# Designing a minibinder against the mixed surface of bS6

The target is bS6, a protein of the small ribosomal subunit, here from a bacterium of the PVC group. The site poses an awkward problem. It is a sheet surface where greasy side chains sit among arginines, glutamines and threonines, bordered by a loop rich in small residues. A binder has to cover the greasy patches without burying the polar groups unsatisfied. Everything below, complexes and verdicts alike, is an in silico prediction drawn from a model's own scoring of the interface; nothing was measured.

Target sequence: MTSYDAMIILTLPVTEQTLEEKLDKIRAEIEKLGGTVGQITRLGRQSFARPLQKQDAGFYVLITFDMAPAKIVTLRERLKLNQDVFRAQVTLAAATPNEVAQKTVQPAPAKATNPA

Starting binder sequence: SKYLEEFEKDRKKVEEKAKEYGIKFDVEGDDEGEIEIDGELGDSGMFLIYLLYVLKRYRKAIKKMKSEEAIMQVVKRLRRLIRRFERMEREEQ

The starting minibinder has 93 residues. A loop, roughly residues 35 to 41, lies along the target's strand around Gln46. The second helix crosses the sheet, with Met46 on the target's Met7 and Ile9, and Tyr50 and Tyr53 on Leu62. That helix ends near the target's Ala93 to Pro97, and a third helix adds lighter contacts nearby. In each round, mutations were made to the best design so far and kept only if the result ranked better.

## Round 1: D43Y and Y58W

The effect of D43Y and Y58W together on predicted binding, judged against the best design so far, was a reduction. Asp43, at the start of helix 2, had made a backbone hydrogen bond to the target's Gln89. Tyr58, near the far end of that helix, had made a side-chain hydrogen bond to the backbone of the target's Ala95. The model could not place either new aromatic residue with confidence, so the contacts do not explain the decline or divide the blame. The starting design stayed in place.

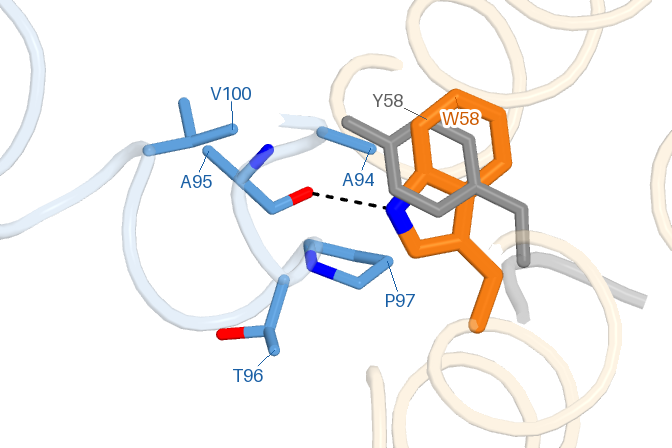
Y58W, with the old tyrosine in gray, the new tryptophan in orange, and the target's Ala94, Ala95, Thr96, Pro97 and Val100 in blue. Only one of the repeated predictions is pictured each time, with dashes for its possible hydrogen bonds; the discussion ignores those that don't recur across predictions.

## Round 2: D38E

Effect on predicted affinity, D38E: none expected. Residue 38 sits in the loop, and both the aspartate and the longer glutamate only grazed the target's Ala49. The acidic charge was kept, which probably explains why so little changed. Elsewhere, the binder's Arg77 came near the target's Lys103, a pairing of like charges, with no visible penalty in the ranking. The mutation was not carried forward.

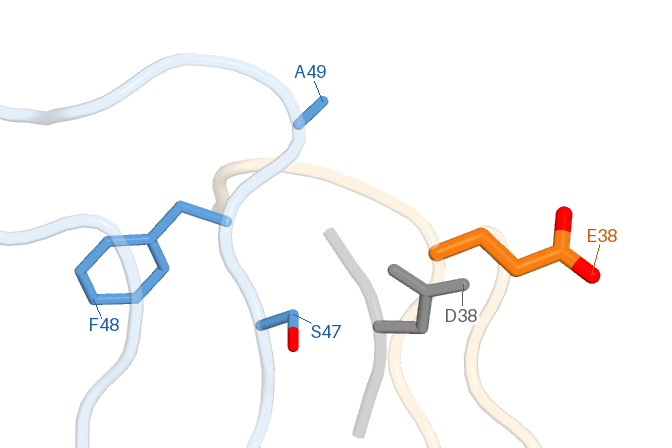
D38E beside the target's Ser47, Phe48 and Ala49.

## Round 3: M46F and F47T

The predicted affinity annotation for M46F with F47T was a decline from the best design so far. Met46 had packed on the target's Met7, Ile9, Arg87 and Gln89. Phe46 touched all of these and also Ile8, Tyr60 and Ala88, so a longer contact list did not bring a better ranking. Next door, Phe47 had packed on the target's Thr91 while its backbone bonded to Gln89; Thr47 kept a hydrogen bond to Gln89 but lost the packing. Swapping a large aromatic for a small polar residue may have cost greasy contact, though the pair cannot be separated. The starting design still stood.

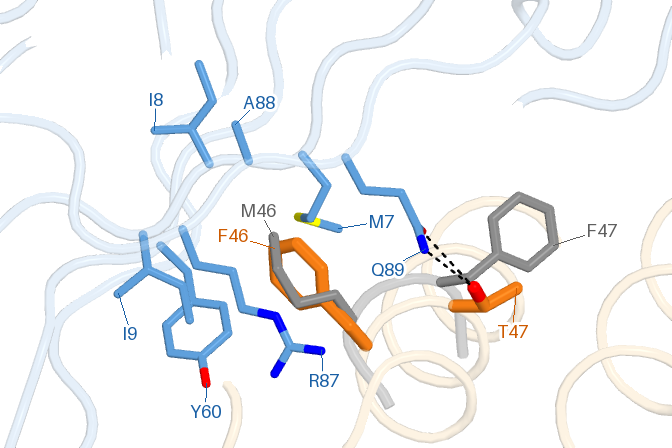
M46F and F47T against the target's Met7, Ile8, Ile9, Tyr60, Arg87, Ala88 and Gln89.

## Round 4: I37G and D38E

Let's talk about I37G and D38E. Together they were predicted to help binding to the target, and both were carried forward. Ile37, in the loop, had packed on the target's Gln46 and Tyr60; Gly37 has no side chain and merely brushed Gln46 and Ser47. Glu38 now packed on Ser47. Around them, the binder's Glu32 gained a hydrogen bond to Gln39, Gly39 paired backbone to backbone with Ala49, and Leu41 packed on Phe48. Tyr53 lost its packing on Thr41, and Val74 its packing on Val100. Since D38E alone had been neutral, the gain probably depended on the glycine, whose small size may have let the loop settle differently.

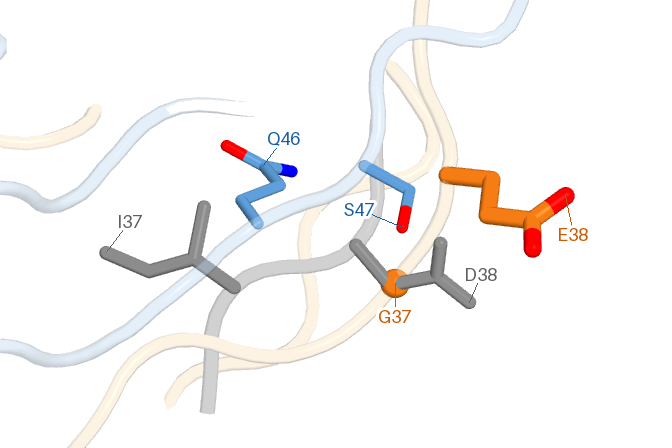
I37G and D38E near the target's Gln46 and Ser47, with the old binder laid onto the new pose.

## Round 5: L41P

As far as binding the target goes, L41P was predicted to be neutral. Leu41, at the end of the loop, had packed on the target's Gln46, Phe48 and Tyr60. Pro41 packed on Phe48 and Leu52 instead, and its backbone hydrogen-bonded to Arg87. Val74 regained Val100, but Glu38 lost its packing on Ser47, Tyr50 its packing on Thr91, and Arg84 its hydrogen bond to Thr91. Both side chains are nonpolar, so one greasy contact may simply have stood in for another. Leu41 was retained.

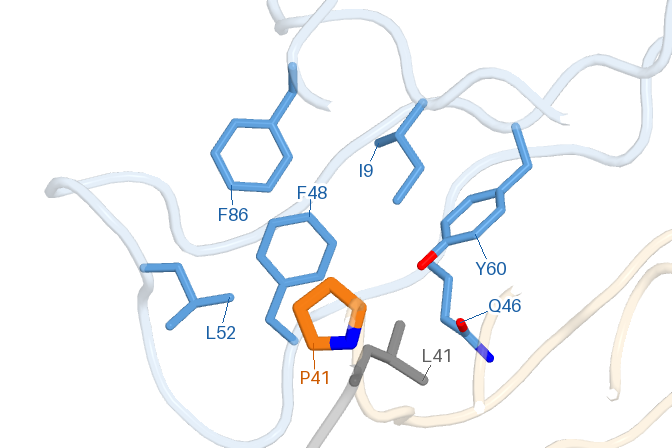
L41P among the target's Ile9, Gln46, Phe48, Leu52, Tyr60 and Phe86.

## Round 6: G37F

G37F was predicted to reduce binding relative to the best design so far. Where Gly37 had only brushed the target's Gln46 and Ser47, Phe37 packed on Gln46, Phe48 and Tyr60, and Tyr53 gained packing on Leu43. In exchange, Glu32 lost its hydrogen bond to Gln39, Glu38 its packing on Ser47, and Gly39 its backbone pairing with Ala49. The likely reading is that the ring's bulk cost the loop more than its own contacts returned. Gly37 stayed.

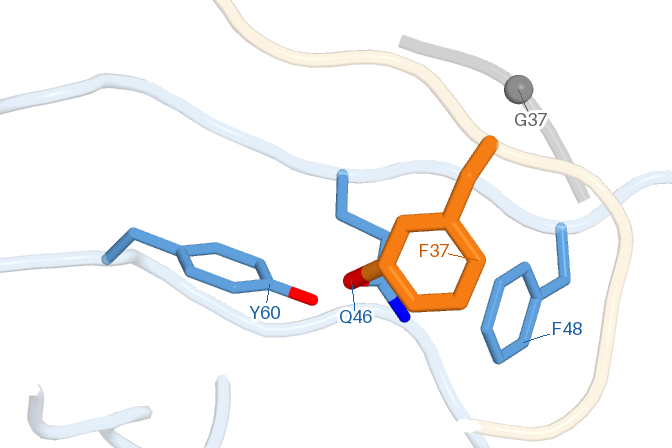
G37F against the target's Gln46, Phe48 and Tyr60, with the old binder laid onto the new pose.

## Round 7: I23K and E32K

Effect on predicted affinity, I23K with E32K: strongly detrimental. Ile23 had barely reached the target's Gln46, while Glu32 had hydrogen-bonded to Gln39 and packed on Thr41. Neither lysine held a steady contact, and the whole binder shifted. Ile35 lost its backbone pairing with the target's Leu43 and its packing on Gln46 and Tyr60; Tyr53 packing on Thr41 was the only gain. Arginines lie along this part of the target, so two added positive charges, one replacing a negative one, were probably unwelcome. The two mutations were not tested apart, and neither was kept.

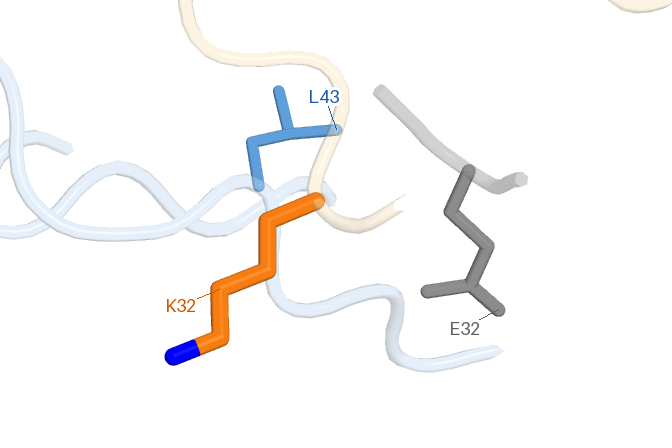
E32K near the target's Leu43, with the old binder laid onto the new pose.

## Round 8: G37T and L81S

For G37T with L81S, the predicted affinity annotation was a decline from the best design so far. Thr37 looked well connected: its backbone bonded to the target's Gln46 and its side chain to the backbone of Ser47. In helix 3, Leu81 had only grazed Ala94, and Ser81 lost even that. Ile35, Phe47 and Tyr53 each gained a contact, but Glu32 lost its hydrogen bond to Gln39, Glu38 its packing on Ser47, and Leu41 its packing on Tyr60. Those losses may have outweighed the new bonds, though the serine could share the blame. The best design so far was unchanged.

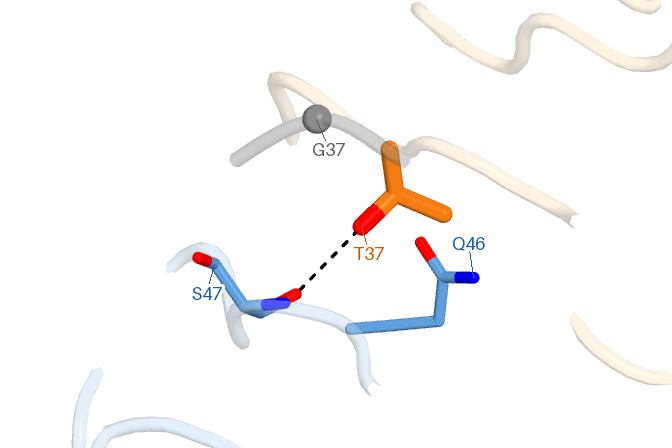
G37T beside the target's Gln46 and Ser47.

## Round 9: E32A and I35M

Let's talk about E32A and I35M. The pair was predicted to hurt binding to the target. Glu32 had held Gln39 and Thr41; Ala32 only skimmed Leu43 and Gln46. Ile35 had paired backbone to backbone with Leu43, whereas the backbone of Met35 bonded to Gln46, with packing on Gln46 and Tyr60 preserved. Leu41 also lost Tyr60, and Asp43 lost a salt bridge with Arg87, while Tyr53 gained Thr41. Alanine is too small and nonpolar to replace glutamate's hydrogen bond, which probably mattered, but the methionine was not tested alone. Both original residues stayed.

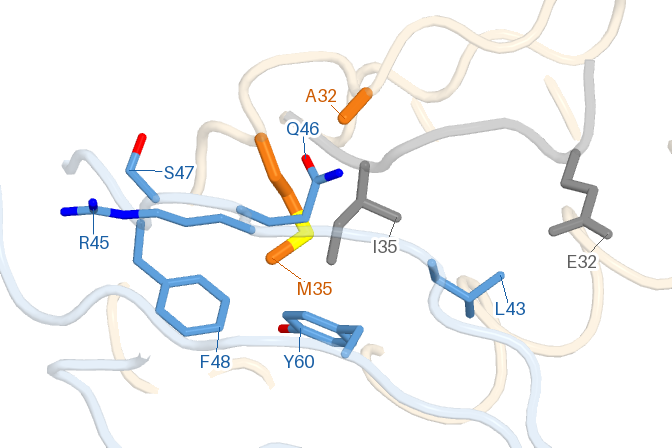
E32A and I35M near the target's Leu43, Arg45, Gln46, Ser47, Phe48 and Tyr60, with the old binder laid onto the new pose.

## Round 10: V54M and R57Q

As far as binding the target goes, V54M and R57Q together were predicted to be beneficial, and both were carried forward. On helix 2, Val54 and Met54 alike packed on the target's Ala94. Arg57 had barely met Thr96, whereas Gln57 packed on Pro97. Glu36 gained a backbone hydrogen bond to Gln46, Leu41 reached Leu52, and Tyr53 packed on Thr41. Against that, Glu32 lost its hydrogen bond to Gln39, Leu41 lost Tyr60, and Tyr50 lost Met7. An uncharged glutamine may suit the surroundings of a proline better than arginine does, but neither mutation was isolated.

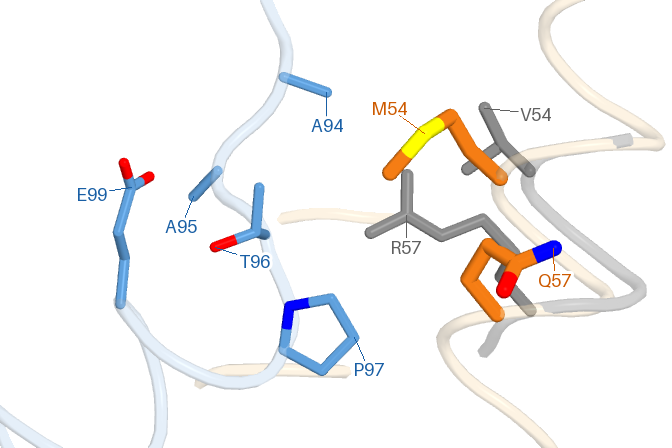
V54M and R57Q facing the target's Ala94, Ala95, Thr96, Pro97 and Glu99.

## Round 11: R79A

The effect of R79A on predicted binding, judged against the best design so far, was a reduction. Residue 79 is in helix 3, and neither the arginine nor the alanine held any steady contact with the target. Tyr50 regained its packing on Met7 and Arg84 a hydrogen bond to Thr91, while Glu36 lost its backbone bond to Gln46. These shifts do not explain the result. Arg79 stayed.

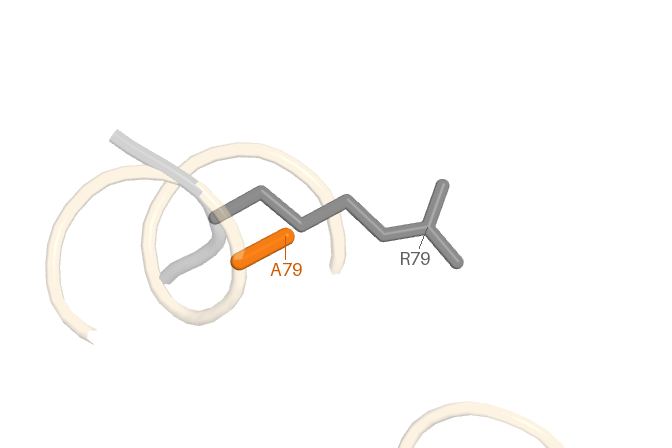
R79A on helix 3, with no target residue close enough to be drawn.

## Round 12: E32L and E34D

Effect on predicted affinity, E32L with E34D: strongly detrimental. By now Glu32 only grazed the target's Gln39 and Thr41, and Leu32 packed on Leu43. Glu34 had touched Leu43 lightly; the shorter Asp34 held nothing steadily. More strikingly, three backbone pairings vanished: Ile35 with Leu43, and Gly37 and Gly39 with Ser47. Tyr50 regained Met7 and Arg84 bonded to Thr91, but losing the loop's backbone bonds probably cost more. Which mutation disturbed them is unknown, and neither was kept.

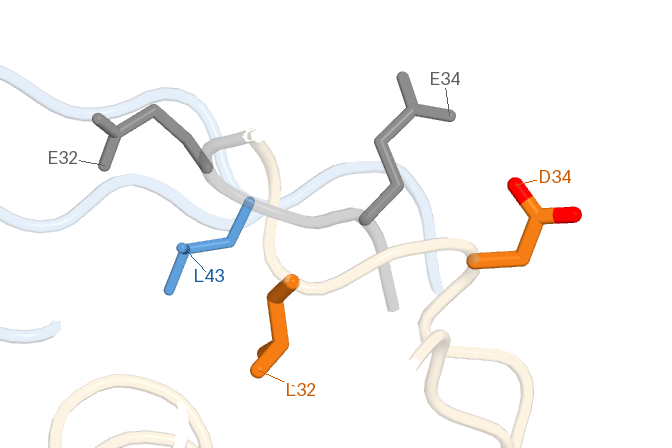
E32L and E34D near the target's Leu43, with the old binder laid onto the new pose.

## Round 13: R84K

The annotation for R84K was no predicted departure in affinity from the best design so far. Arg84, in helix 3, lay at the fringe of the interface, lightly touching the target's Thr91, and Lys84 did the same. Both carry a positive charge, which fits the unchanged ranking. The arginine remained.

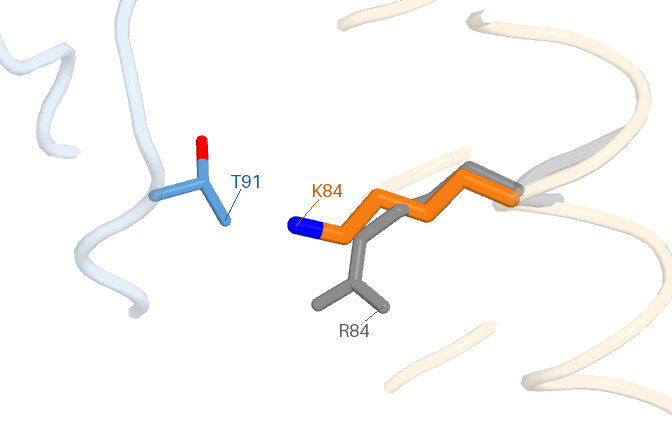
R84K beside the target's Thr91.

## Round 14: G42S

Let's talk about G42S. It was predicted to help binding to the target, and it was carried forward. Residue 42 sits where the loop meets helix 2, and glycine and serine alike only brushed the target's Arg87. Ile35 gained packing on Arg45, while Glu36 lost its backbone hydrogen bond to Gln46. Such small changes leave the improvement largely unexplained.

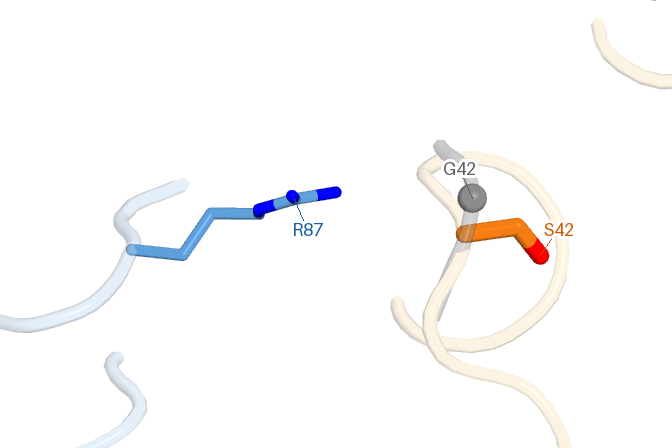
G42S beside the target's Arg87.

## Round 15: S42D and M65I

As far as binding the target goes, S42D with M65I was predicted to be strongly detrimental. Asp42 stayed only lightly in touch with Arg87, as Ser42 had been, despite their opposite charges. Met65, in the loop before helix 3, had brushed Pro97 and Val100; Ile65 held neither. The backbone of Leu41 gained a bond to Arg87 and Arg84 packed on Thr91, but Ile35 lost Gly44 and Arg45, and Leu41 lost its packing on Arg87. The contacts hint at a loosened loop without fully accounting for so large a drop. Ser42 and Met65 stayed.

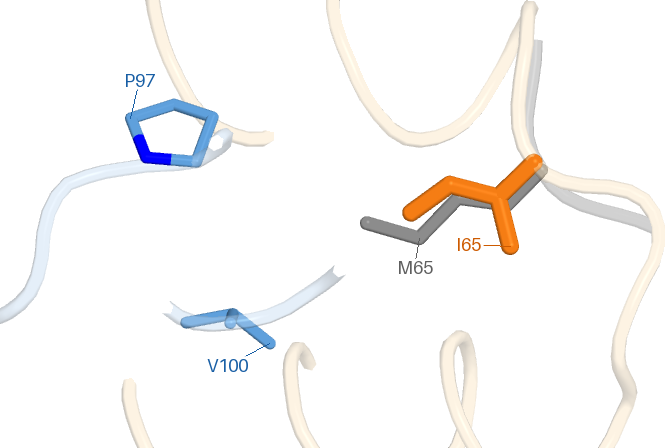
M65I near the target's Pro97 and Val100.

## Round 16: Y58I

Y58I was predicted to reduce binding relative to the best design so far. Tyr58 had hydrogen-bonded to the backbone of the target's Ala95 and packed on Pro97. Ile58 only skimmed Pro97. Val74 gained Val100, but Ile49 lost Met7 and Tyr50 its hydrogen bond to the backbone of Ala94. Isoleucine's side chain cannot form hydrogen bonds, so the lost bond to Ala95 is a likely part of the cost. Tyr58 was kept.

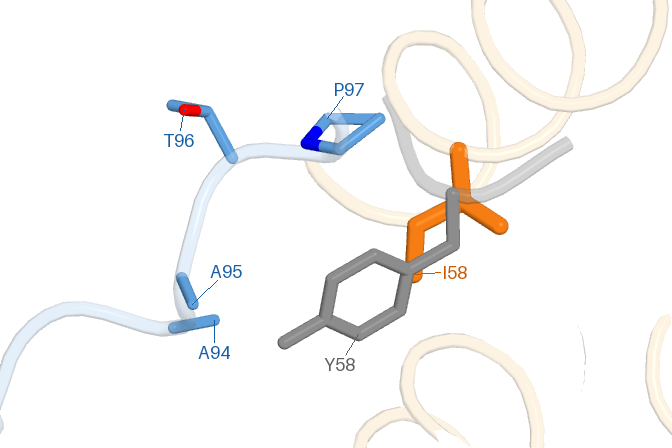
Y58I among the target's Ala94, Ala95, Thr96 and Pro97.

## The final design

The best design overall is the one from round 14, carrying I37G, D38E, G42S, V54M and R57Q. It is predicted to bind far better than the start.

Final binder sequence: SKYLEEFEKDRKKVEEKAKEYGIKFDVEGDDEGEIEGEGELSDSGMFLIYLLYMLKQYRKAIKKMKSEEAIMQVVKRLRRLIRRFERMEREEQ

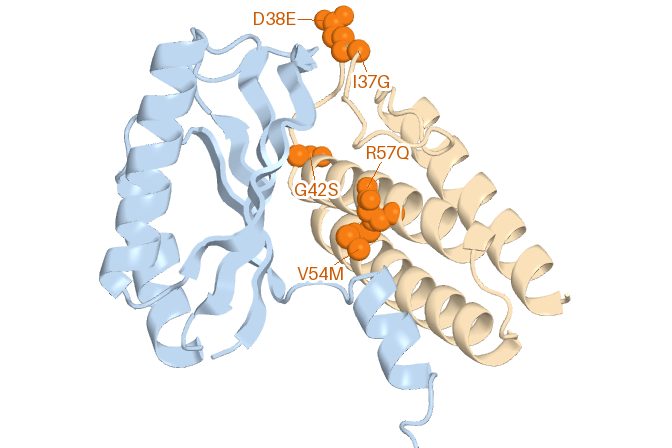
The whole final complex, with the target in pale blue, the binder in pale orange, and the side chains that differ from the start as orange spheres.

## What this target wants from a binder

The predictions favor a slim loop laid along the target's strand from Leu43 to Ala49, held by backbone hydrogen bonds from Ile35, Gly37 and Gly39. Position 37 seems to want glycine: phenylalanine alone ranked worse, and so did threonine alongside L81S. Glutamate is the best choice seen at position 32, where lysine, alanine and leucine all fared worse, though always with a partner mutation. Leucine or proline served equally at position 41.

Helix 2 carries the greasy core. Met46 covers the target's Met7 and Ile9, while Tyr50 and Tyr53 cover Leu62, though neither tyrosine was tested. At its start, Asp43 forms a salt bridge with Arg87. At its far end, Tyr58 offers both a ring for Pro97 and a hydrogen bond for Ala95, and isoleucine did not replace it. Met54 and Gln57 are favored as a pair.

The predictions advise against bulk at position 37 and positive charge at position 32. They also warn against judging a mutation by its own contacts: Phe37 and Thr37 both gained some, yet their designs ranked worse.